User: How does this minibinder sit on the bacterial ribonuclease VapC?

Target: MSAKLVFVDTSAWIEYLNKTSHPAVKEVEESLMLNTAVTCKIVLAELLQGAKSEKEVELIKDLPSVVKVLEESPVVWQDAGLLANRLRKHGKTISLIDCYLAVLAKENKAAILTLDKHFEVIGNYI

Starting binder: MSSEKDVPRLMFLLKDYEGKTADEVAKEFASILGEEYEYEVDVEPNPEYGDWVTVTIRKKEKQ

A model of the two together, with the target as the first chain:
């Protein structure tokens, strides 16, 4: 897989940082080896919000040294809000943050790596 | 039948993968994990942006 970005979401980062046996860890490791792993500030903030130890906080703070942190264009926030609105009107309970991640990844032509199957429903509305 | 554990999913626009099929891309992602794993491809058509693909990778069940 040459040079295609992989956006690692919060759920996949959690498995990687906790060094679990989850298969997502190998996908994250491969993207790091290929220098294709990307994330964003909101995912880093979510990781910090959920951190359980000072060791985990230190690991999260170091991620930008090895992972590109994407910046969004102004339209991403507007499109994320509109996506979340469409989803809620169709009875889907998907967070604004997940909508933002999907729109950001699309803008950057990145594949989204996640453990969250609720992300699948976003494709119908994006 | 067994409770589904969270598994890795990769989601992307197929047009970003120059001339590859959804199955070819899925196989490349799944190959990282080895022959104990299989993949499932779900394709959602999109007339503006091309196909939205979800690849779900699961450990093979032993019979």
């Amino acid at each position: 897989m040459s040079a295609k970005l992989v956006f690692v979401d919060t759920s996949a980062w959690i498995e990687y940082l906790n060094k679990t046996s989850h298969p997502a860890v190998k996908e994250v490791e491969e993207s790091l080896m290929l220098n294709t792993a990307v994330t964003c500030k909101i995912v880093l903030a979510e990781l910090l919000q959920g951190a359980k130890s000072e060791k985990e906080v230190e690991l999260i703070k170091d991620l930008p040294s090895v992972v590109k942190v994407l910046e969004e264009s102004p339209v991403v926030w507007q499109d994320a809000g509109l996506l979340a609105n469409r989803l809620r009107k169709h009875g889907k309970t998907i967070s604004l943050i997940d909508c933002y991640l999907a729109v950001l990844a699309k803008e950057n032509k990145a594949a989204i790596l996640t453990l969250d199957k609720h992300f699948e429903v976003i494709g119908n509305y994006i | 039948m067994s409770s589904e554990k969270d598994v890795p999913r990769l989601m992307f626009l197929l047009k970003d993968y120059e001339g590859k099929t959804a199955d070819e891309v899925a196989k490349e992602f799944a190959s990282i994990l080895g022959e104990e794993y299989e993949y499932e491809v779900d394709v959602e058509p999109n007339p503006e942006y091309g196909d939205w693909v979800t690849v779900t990778i699961r450990k093979k069940e032993k019979q």

Expert: All structures and outcomes here are computed, and none of these binders has been made or measured. The binder's first strand pairs with the target backbone, Arg9 with target Thr114 and Met11 with target Ile112. Binder Ile32, Leu33 and Tyr37 cover the target helix from Pro23 to Glu30, while binder Trp52 rests on target Gly123 and Ile126. Each candidate changes the template, meaning the best binder so far.

User: What about asparagine in place of Arg9 and tryptophan in place of Leu10?

Expert: Arg9 forms a salt bridge with target Glu120, and Leu10 touches target Leu113. The pair is predicted to be strongly deleterious. No reliable pose emerges, so neither change can be singled out.

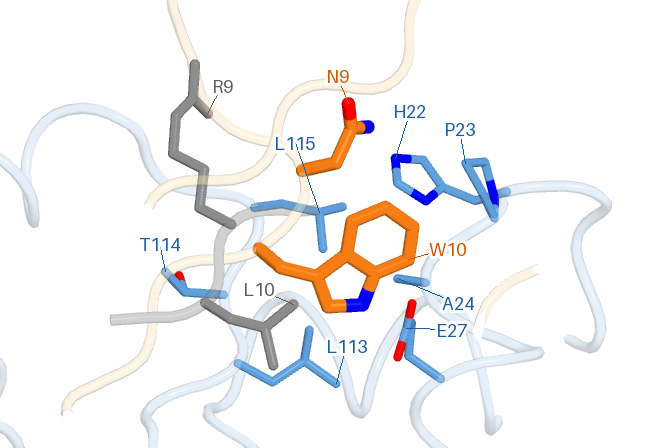
Asparagine in place of Arg9 and tryptophan in place of Leu10, overlaid on the template's pose near target Leu113 and Thr114, with old side chains gray, new ones orange and target residues blue. These views use one predicted model apiece and draw its polar contacts as dashes; the text follows the consensus of the predictions, so the two can differ.

User: And tyrosine in place of Arg9, with lysine in place of Tyr17?

Expert: Arg9 also lies against target Lys117, and loop residue Tyr17 against target Lys4. This candidate is predicted to be very harmful. Its placement is uncertain, though the new lysine might repel Lys4.

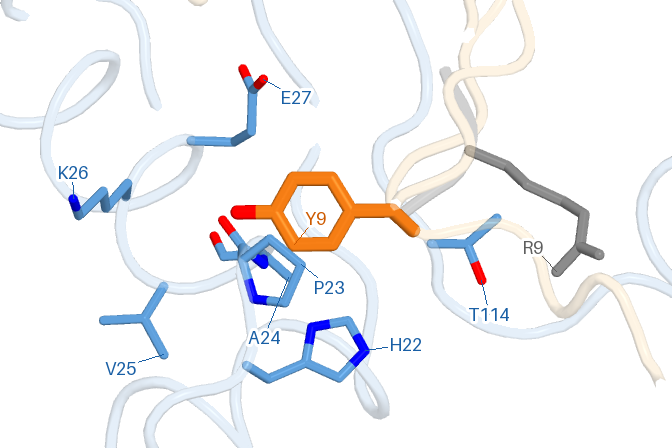
Tyrosine in place of Arg9, overlaid on the template's pose near target His22 to Glu27.

User: Methionine in place of Val7 and leucine in place of Phe29?

Expert: Val7, in a loop, grazes target His22, Thr114 and Leu115; helical Phe29 meets target Met1. Together the changes are predicted to be highly deleterious. Met7 makes the same faint contacts, while Leu29 only brushes target Glu27. Losing aromatic bulk may contribute.

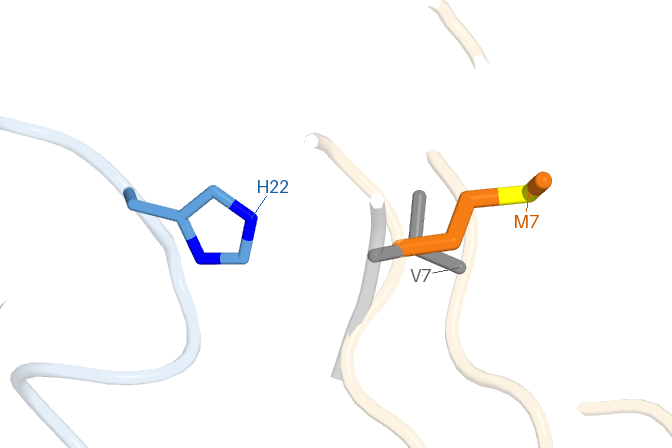
Methionine in place of Val7, beside target His22.

User: What of glutamine in place of Leu10 and valine in place of Ile32?

Expert: Leu10 sits on target Leu113, and loop residue Ile32 on target Lys26, Glu27 and Glu30. The combination is predicted to be very harmful. Those contacts persist and Gln10 adds a hydrogen bond to Glu27, so the cause is unclear; burying a polar amide may be costly.

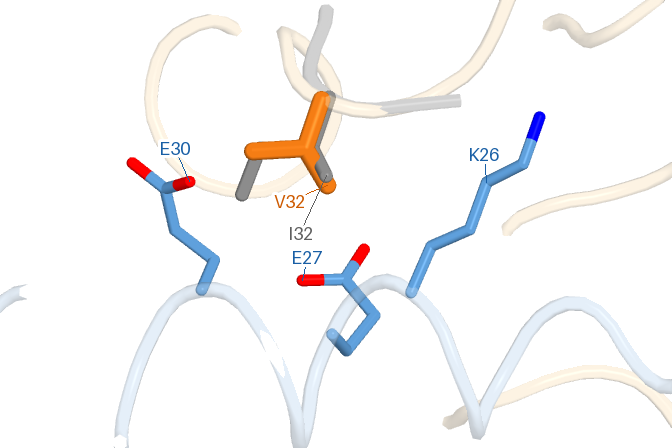
Valine in place of Ile32, with target Lys26, Glu27 and Glu30.

User: Glutamate in place of Ile32, alone?

Expert: Ile32 spans those three helix residues, two of them acidic. The change is predicted to be harmful. Glu32 contacts only target Glu30, and their like charges probably repel.

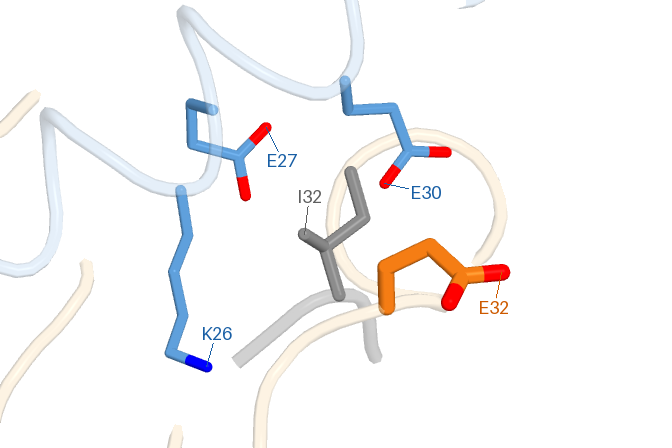
Glutamate in place of Ile32, with target Lys26, Glu27 and Glu30.

User: How does tyrosine in place of Arg9 fare by itself?

Expert: Besides its salt bridge, Arg9 hydrogen-bonds to the backbone of target Leu115. Replacing it is predicted to be deleterious. Tyr9 keeps the strand pairing and touches target Lys117 but loses both of those polar links, which may explain the cost on this template.

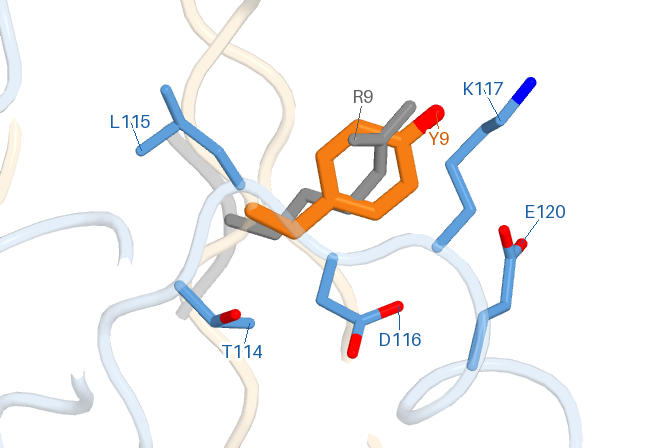
Tyrosine in place of Arg9, near target Leu115, Lys117 and Glu120.

User: Arginine in place of Glu28?

Expert: Glu28, on the binder's helix, leans on target Met1. Reversing its charge is predicted to be harmful. Arg28 finds no lasting partner, so the lost contact may matter.

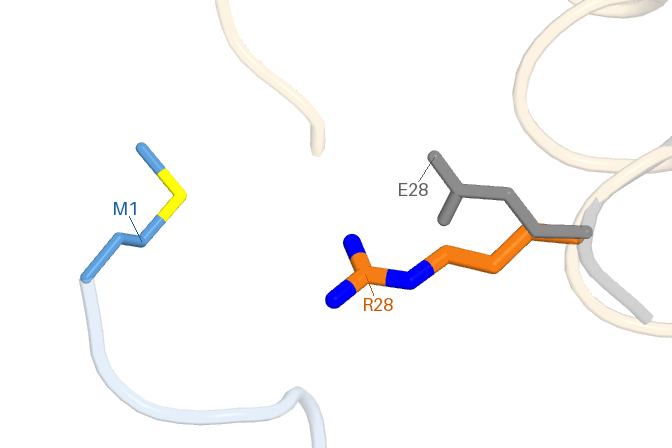
Arginine in place of Glu28, near target Met1.

User: What about valine in place of Asp6 and tryptophan in place of Tyr37?

Expert: Loop residue Asp6 makes a backbone hydrogen bond to target His22, and Tyr37, on the second strand, touches target Pro23. This pair is predicted to be strongly deleterious. Both contacts survive and Val6 reaches target Leu115, but binder Arg9 loses its hydrogen bond there, perhaps part of the cost.

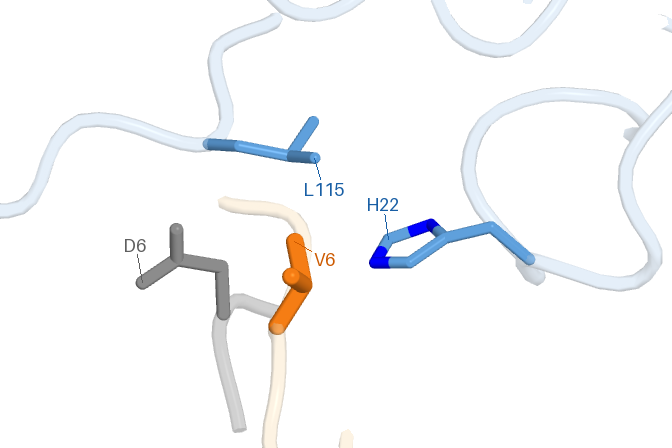
Valine in place of Asp6, with target His22 and Leu115.

User: Threonine in place of Leu10?

Expert: Leu10 makes a hydrophobic contact with target Leu113. The change is predicted to be severely harmful. Thr10 hardly reaches the target, and binder Ile32 and Leu33 lose some helix contacts, suggesting that leucine supports the neighboring packing too.

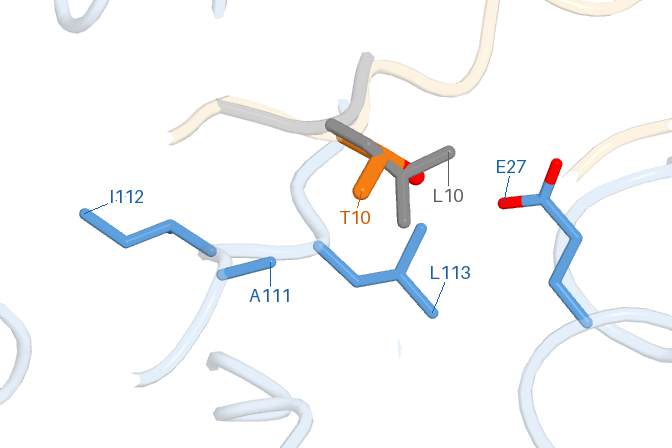
Threonine in place of Leu10, near target Glu27 and Leu113.

User: Asparagine in place of Met11?

Expert: Met11 pairs with target Ile112 and lies against target Phe119 and Glu120. This change is predicted to be beneficial, and it enters the template. Asn11 keeps the pairing and the Phe119 contact, while binder Trp52 gains a hydrogen bond to Phe119's backbone. The shorter side chain may let Trp52 settle closer.

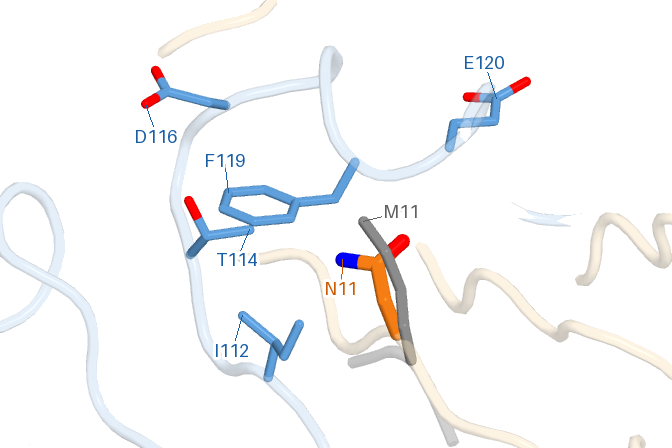
Asparagine in place of Met11, with target Ile112, Phe119 and Glu120.

User: Leucine in place of Tyr17?

Expert: Tyr17 rests against target Lys4. Leucine is predicted to be highly deleterious, leaving no dependable pose. An aromatic face may suit the lysine better than an aliphatic group does.

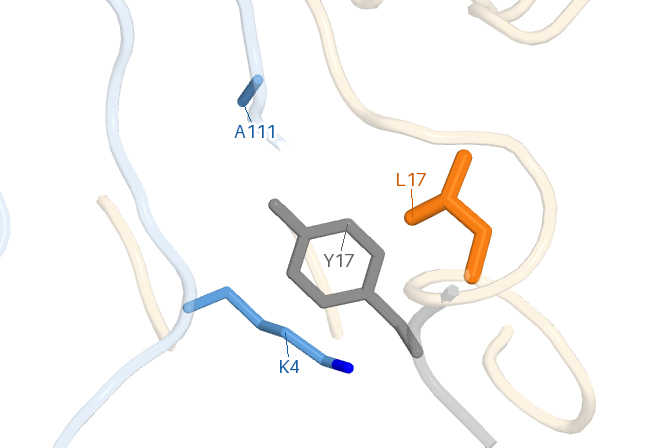
Leucine in place of Tyr17, overlaid on the template's pose near target Lys4 and Ala111.

User: Tryptophan in place of Ala30, plus asparagine in place of Ile32?

Expert: Helical Ala30 skims target Glu27, while Ile32 covers target Lys26, Glu27 and Glu30. The candidate is predicted to be very harmful. Trp30 holds no stable contact, and Asn32 exchanges broad packing for a hydrogen bond to Glu30, probably a poor trade.

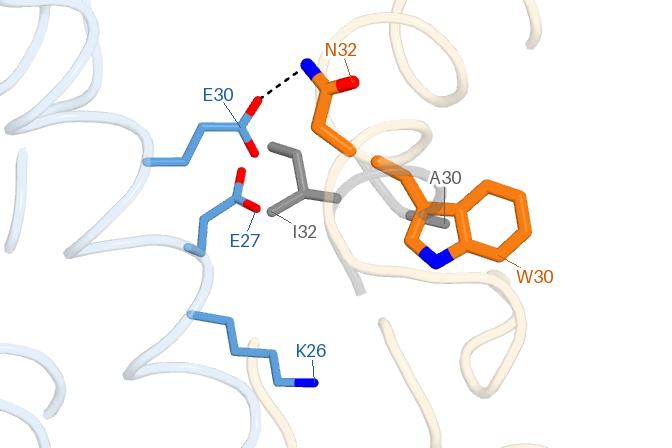
Asparagine in place of Ile32 and tryptophan in place of Ala30, near target Lys26, Glu27 and Glu30.

User: Leucine in place of Arg9?

Expert: In this template, Arg9 bonds to target Thr114 and Leu115 and touches target Lys117. Leucine is predicted to be strongly deleterious. No trustworthy pose results; a short, branched side chain may fit this polar site badly.

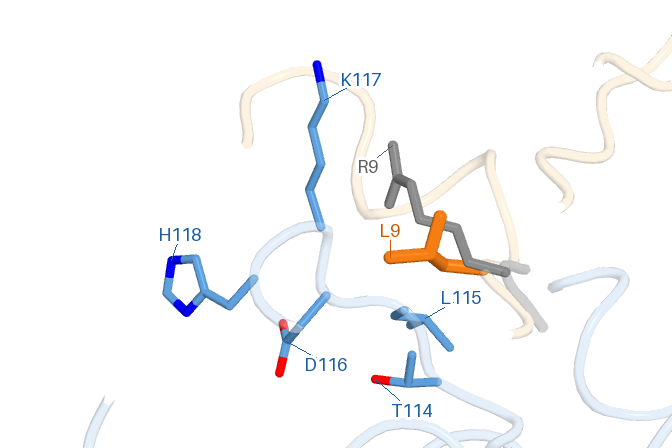
Leucine in place of Arg9, overlaid on the template's pose near target Thr114 to His118.

User: What about alanine in place of Pro8 and tyrosine in place of Leu33?

Expert: Pro8, on the first strand, touches target His22, Pro23 and Ala24; loop residue Leu33 touches target Pro23 and Lys26. The pair is predicted to be helpful, and both changes join the template. Ala8 gives up His22, while Tyr33 keeps leucine's partners, adds target Glu27 and hydrogen-bonds to Pro23's backbone. Fuller coverage of the helix may be the reason, though neither change is isolated.

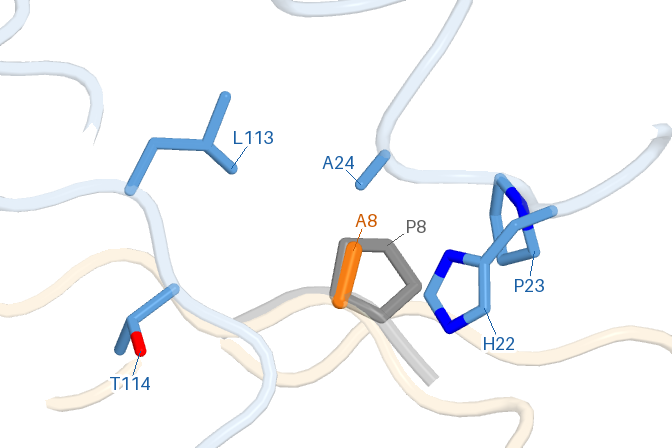
Alanine in place of Pro8, with target His22, Pro23 and Ala24.

User: Now tyrosine in place of Arg9, with aspartate in place of Glu35?

Expert: Arg9 engages target Thr114, Leu115 and Lys117, whereas loop residue Glu35 has no regular partner. This combination is predicted to be neutral, so the template stays. Tyr9 keeps the strand pairing and lies along target Thr114 to Lys117, perhaps offsetting its lost hydrogen bond. Asp35 remains unengaged.

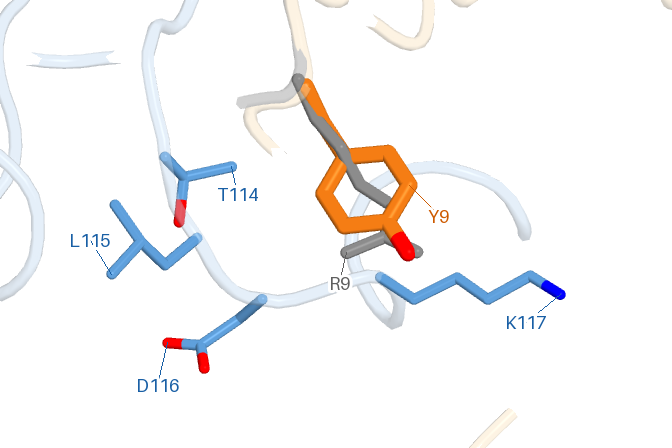
Tyrosine in place of Arg9, beside target Thr114 to Lys117.

User: And tyrosine in place of Arg9 alone, on this template?

Expert: Arg9 has those same contacts, without the starting design's salt bridge to target Glu120. Here the change is predicted to be harmless, though it is not carried forward. Tyr9 pairs with target Thr114 and contacts target Leu115, Asp116 and Lys117. With the salt bridge already absent, there may be less to lose.

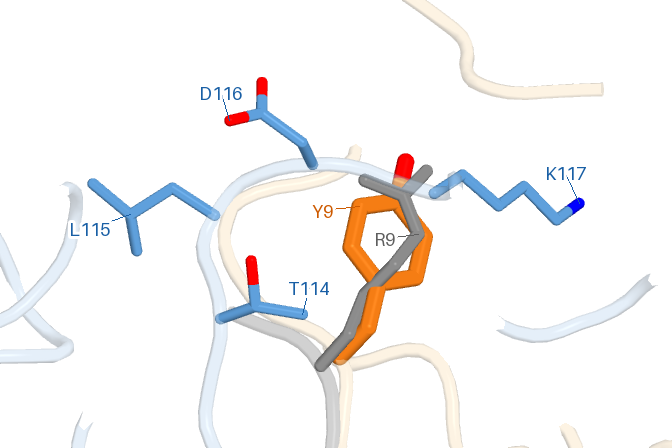
Tyrosine in place of Arg9, with target Leu115, Asp116 and Lys117.

User: Histidine in place of Tyr37?

Expert: Tyr37 sits against target Pro23. Histidine is predicted to be severely harmful. It makes no persistent contact, and binder Tyr33 also loses its packing against Pro23. The smaller, more polar ring probably covers that proline poorly.

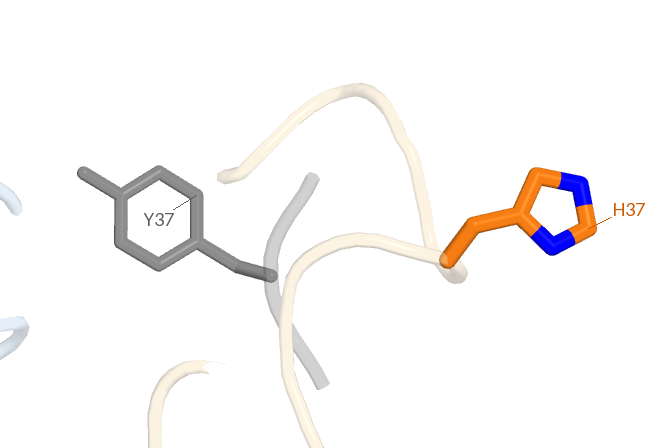
Histidine in place of Tyr37, with the old binder overlaid on the new pose and no target residue close enough to draw.

User: Tyrosine in place of Arg9 together with alanine in place of Glu44?

Expert: Arg9 meets target Thr114, Leu115 and Lys117; Glu44, on the second strand, sits near the like charge of target Glu120. The pair is predicted to be neutral and is not kept. Tyr9 again lines target Thr114 to Lys117, and Ala44 just brushes target Asn124. Gains and losses may balance.

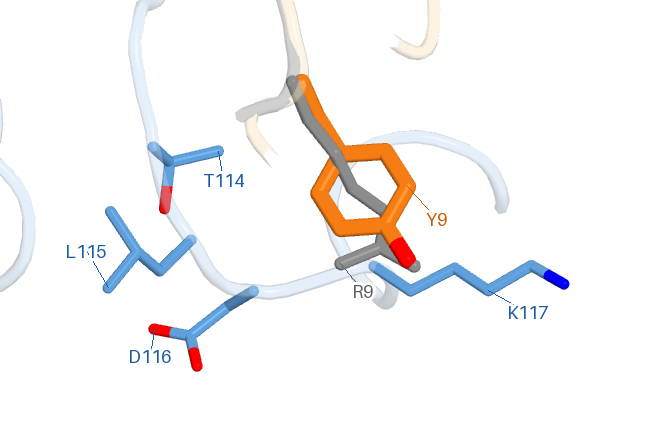
Tyrosine in place of Arg9, alongside target Thr114 to Lys117.

User: Alanine in place of Glu44 by itself?

Expert: Glu44 faces target Glu120. Removing its charge is predicted to be neutral, leaving the template unchanged. Ala44 grazes target Asn124, and binder Trp52 loses a hydrogen bond to Glu120's backbone, possibly cancelling any relief from repulsion.

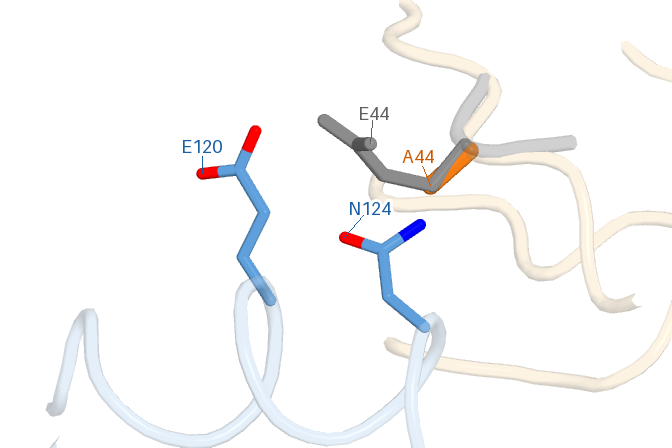
Alanine in place of Glu44, near target Glu120 and Asn124.

User: Which design comes out best?

Expert: It carries alanine in place of Pro8, asparagine in place of Met11 and tyrosine in place of Leu33. Relative to the start, the set is predicted to be strongly beneficial, and the modelled interface is confident.

Final binder: MSSEKDVARLNFLLKDYEGKTADEVAKEFASIYGEEYEYEVDVEPNPEYGDWVTVTIRKKEKQ

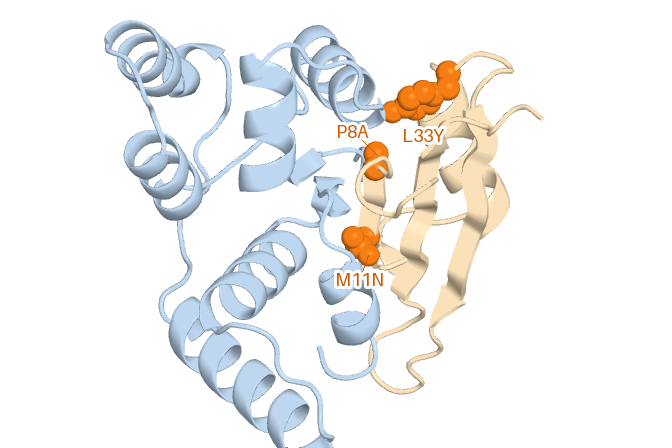
The final complex, with the target pale blue, the binder pale orange and side chains that differ from the start as orange spheres.

User: So what does this target want from a binder?

Expert: The predictions favor a binder strand paired with target Ile112 and Thr114. Along it, they favor hydrophobic leucine at position 10 against target Leu113 and compact asparagine at 11 beside target Phe119, with binder Trp52 nearby. Arginine suits position 9; tyrosine matches it only on the final template, so tolerance depends on context.

Against the target helix, they favor nonpolar isoleucine at binder position 32, tyrosine at 37, and tyrosine at 33 together with alanine at 8. Tyrosine is also preferred at 17, facing target Lys4.

Binder positions 35 and 44 appear more forgiving. The predictions disfavor leucine at 9 or 17, histidine at 37, arginine at 28, an acid at 32 beside target Glu30, and polar side chains in place of the hydrophobic packing at 10.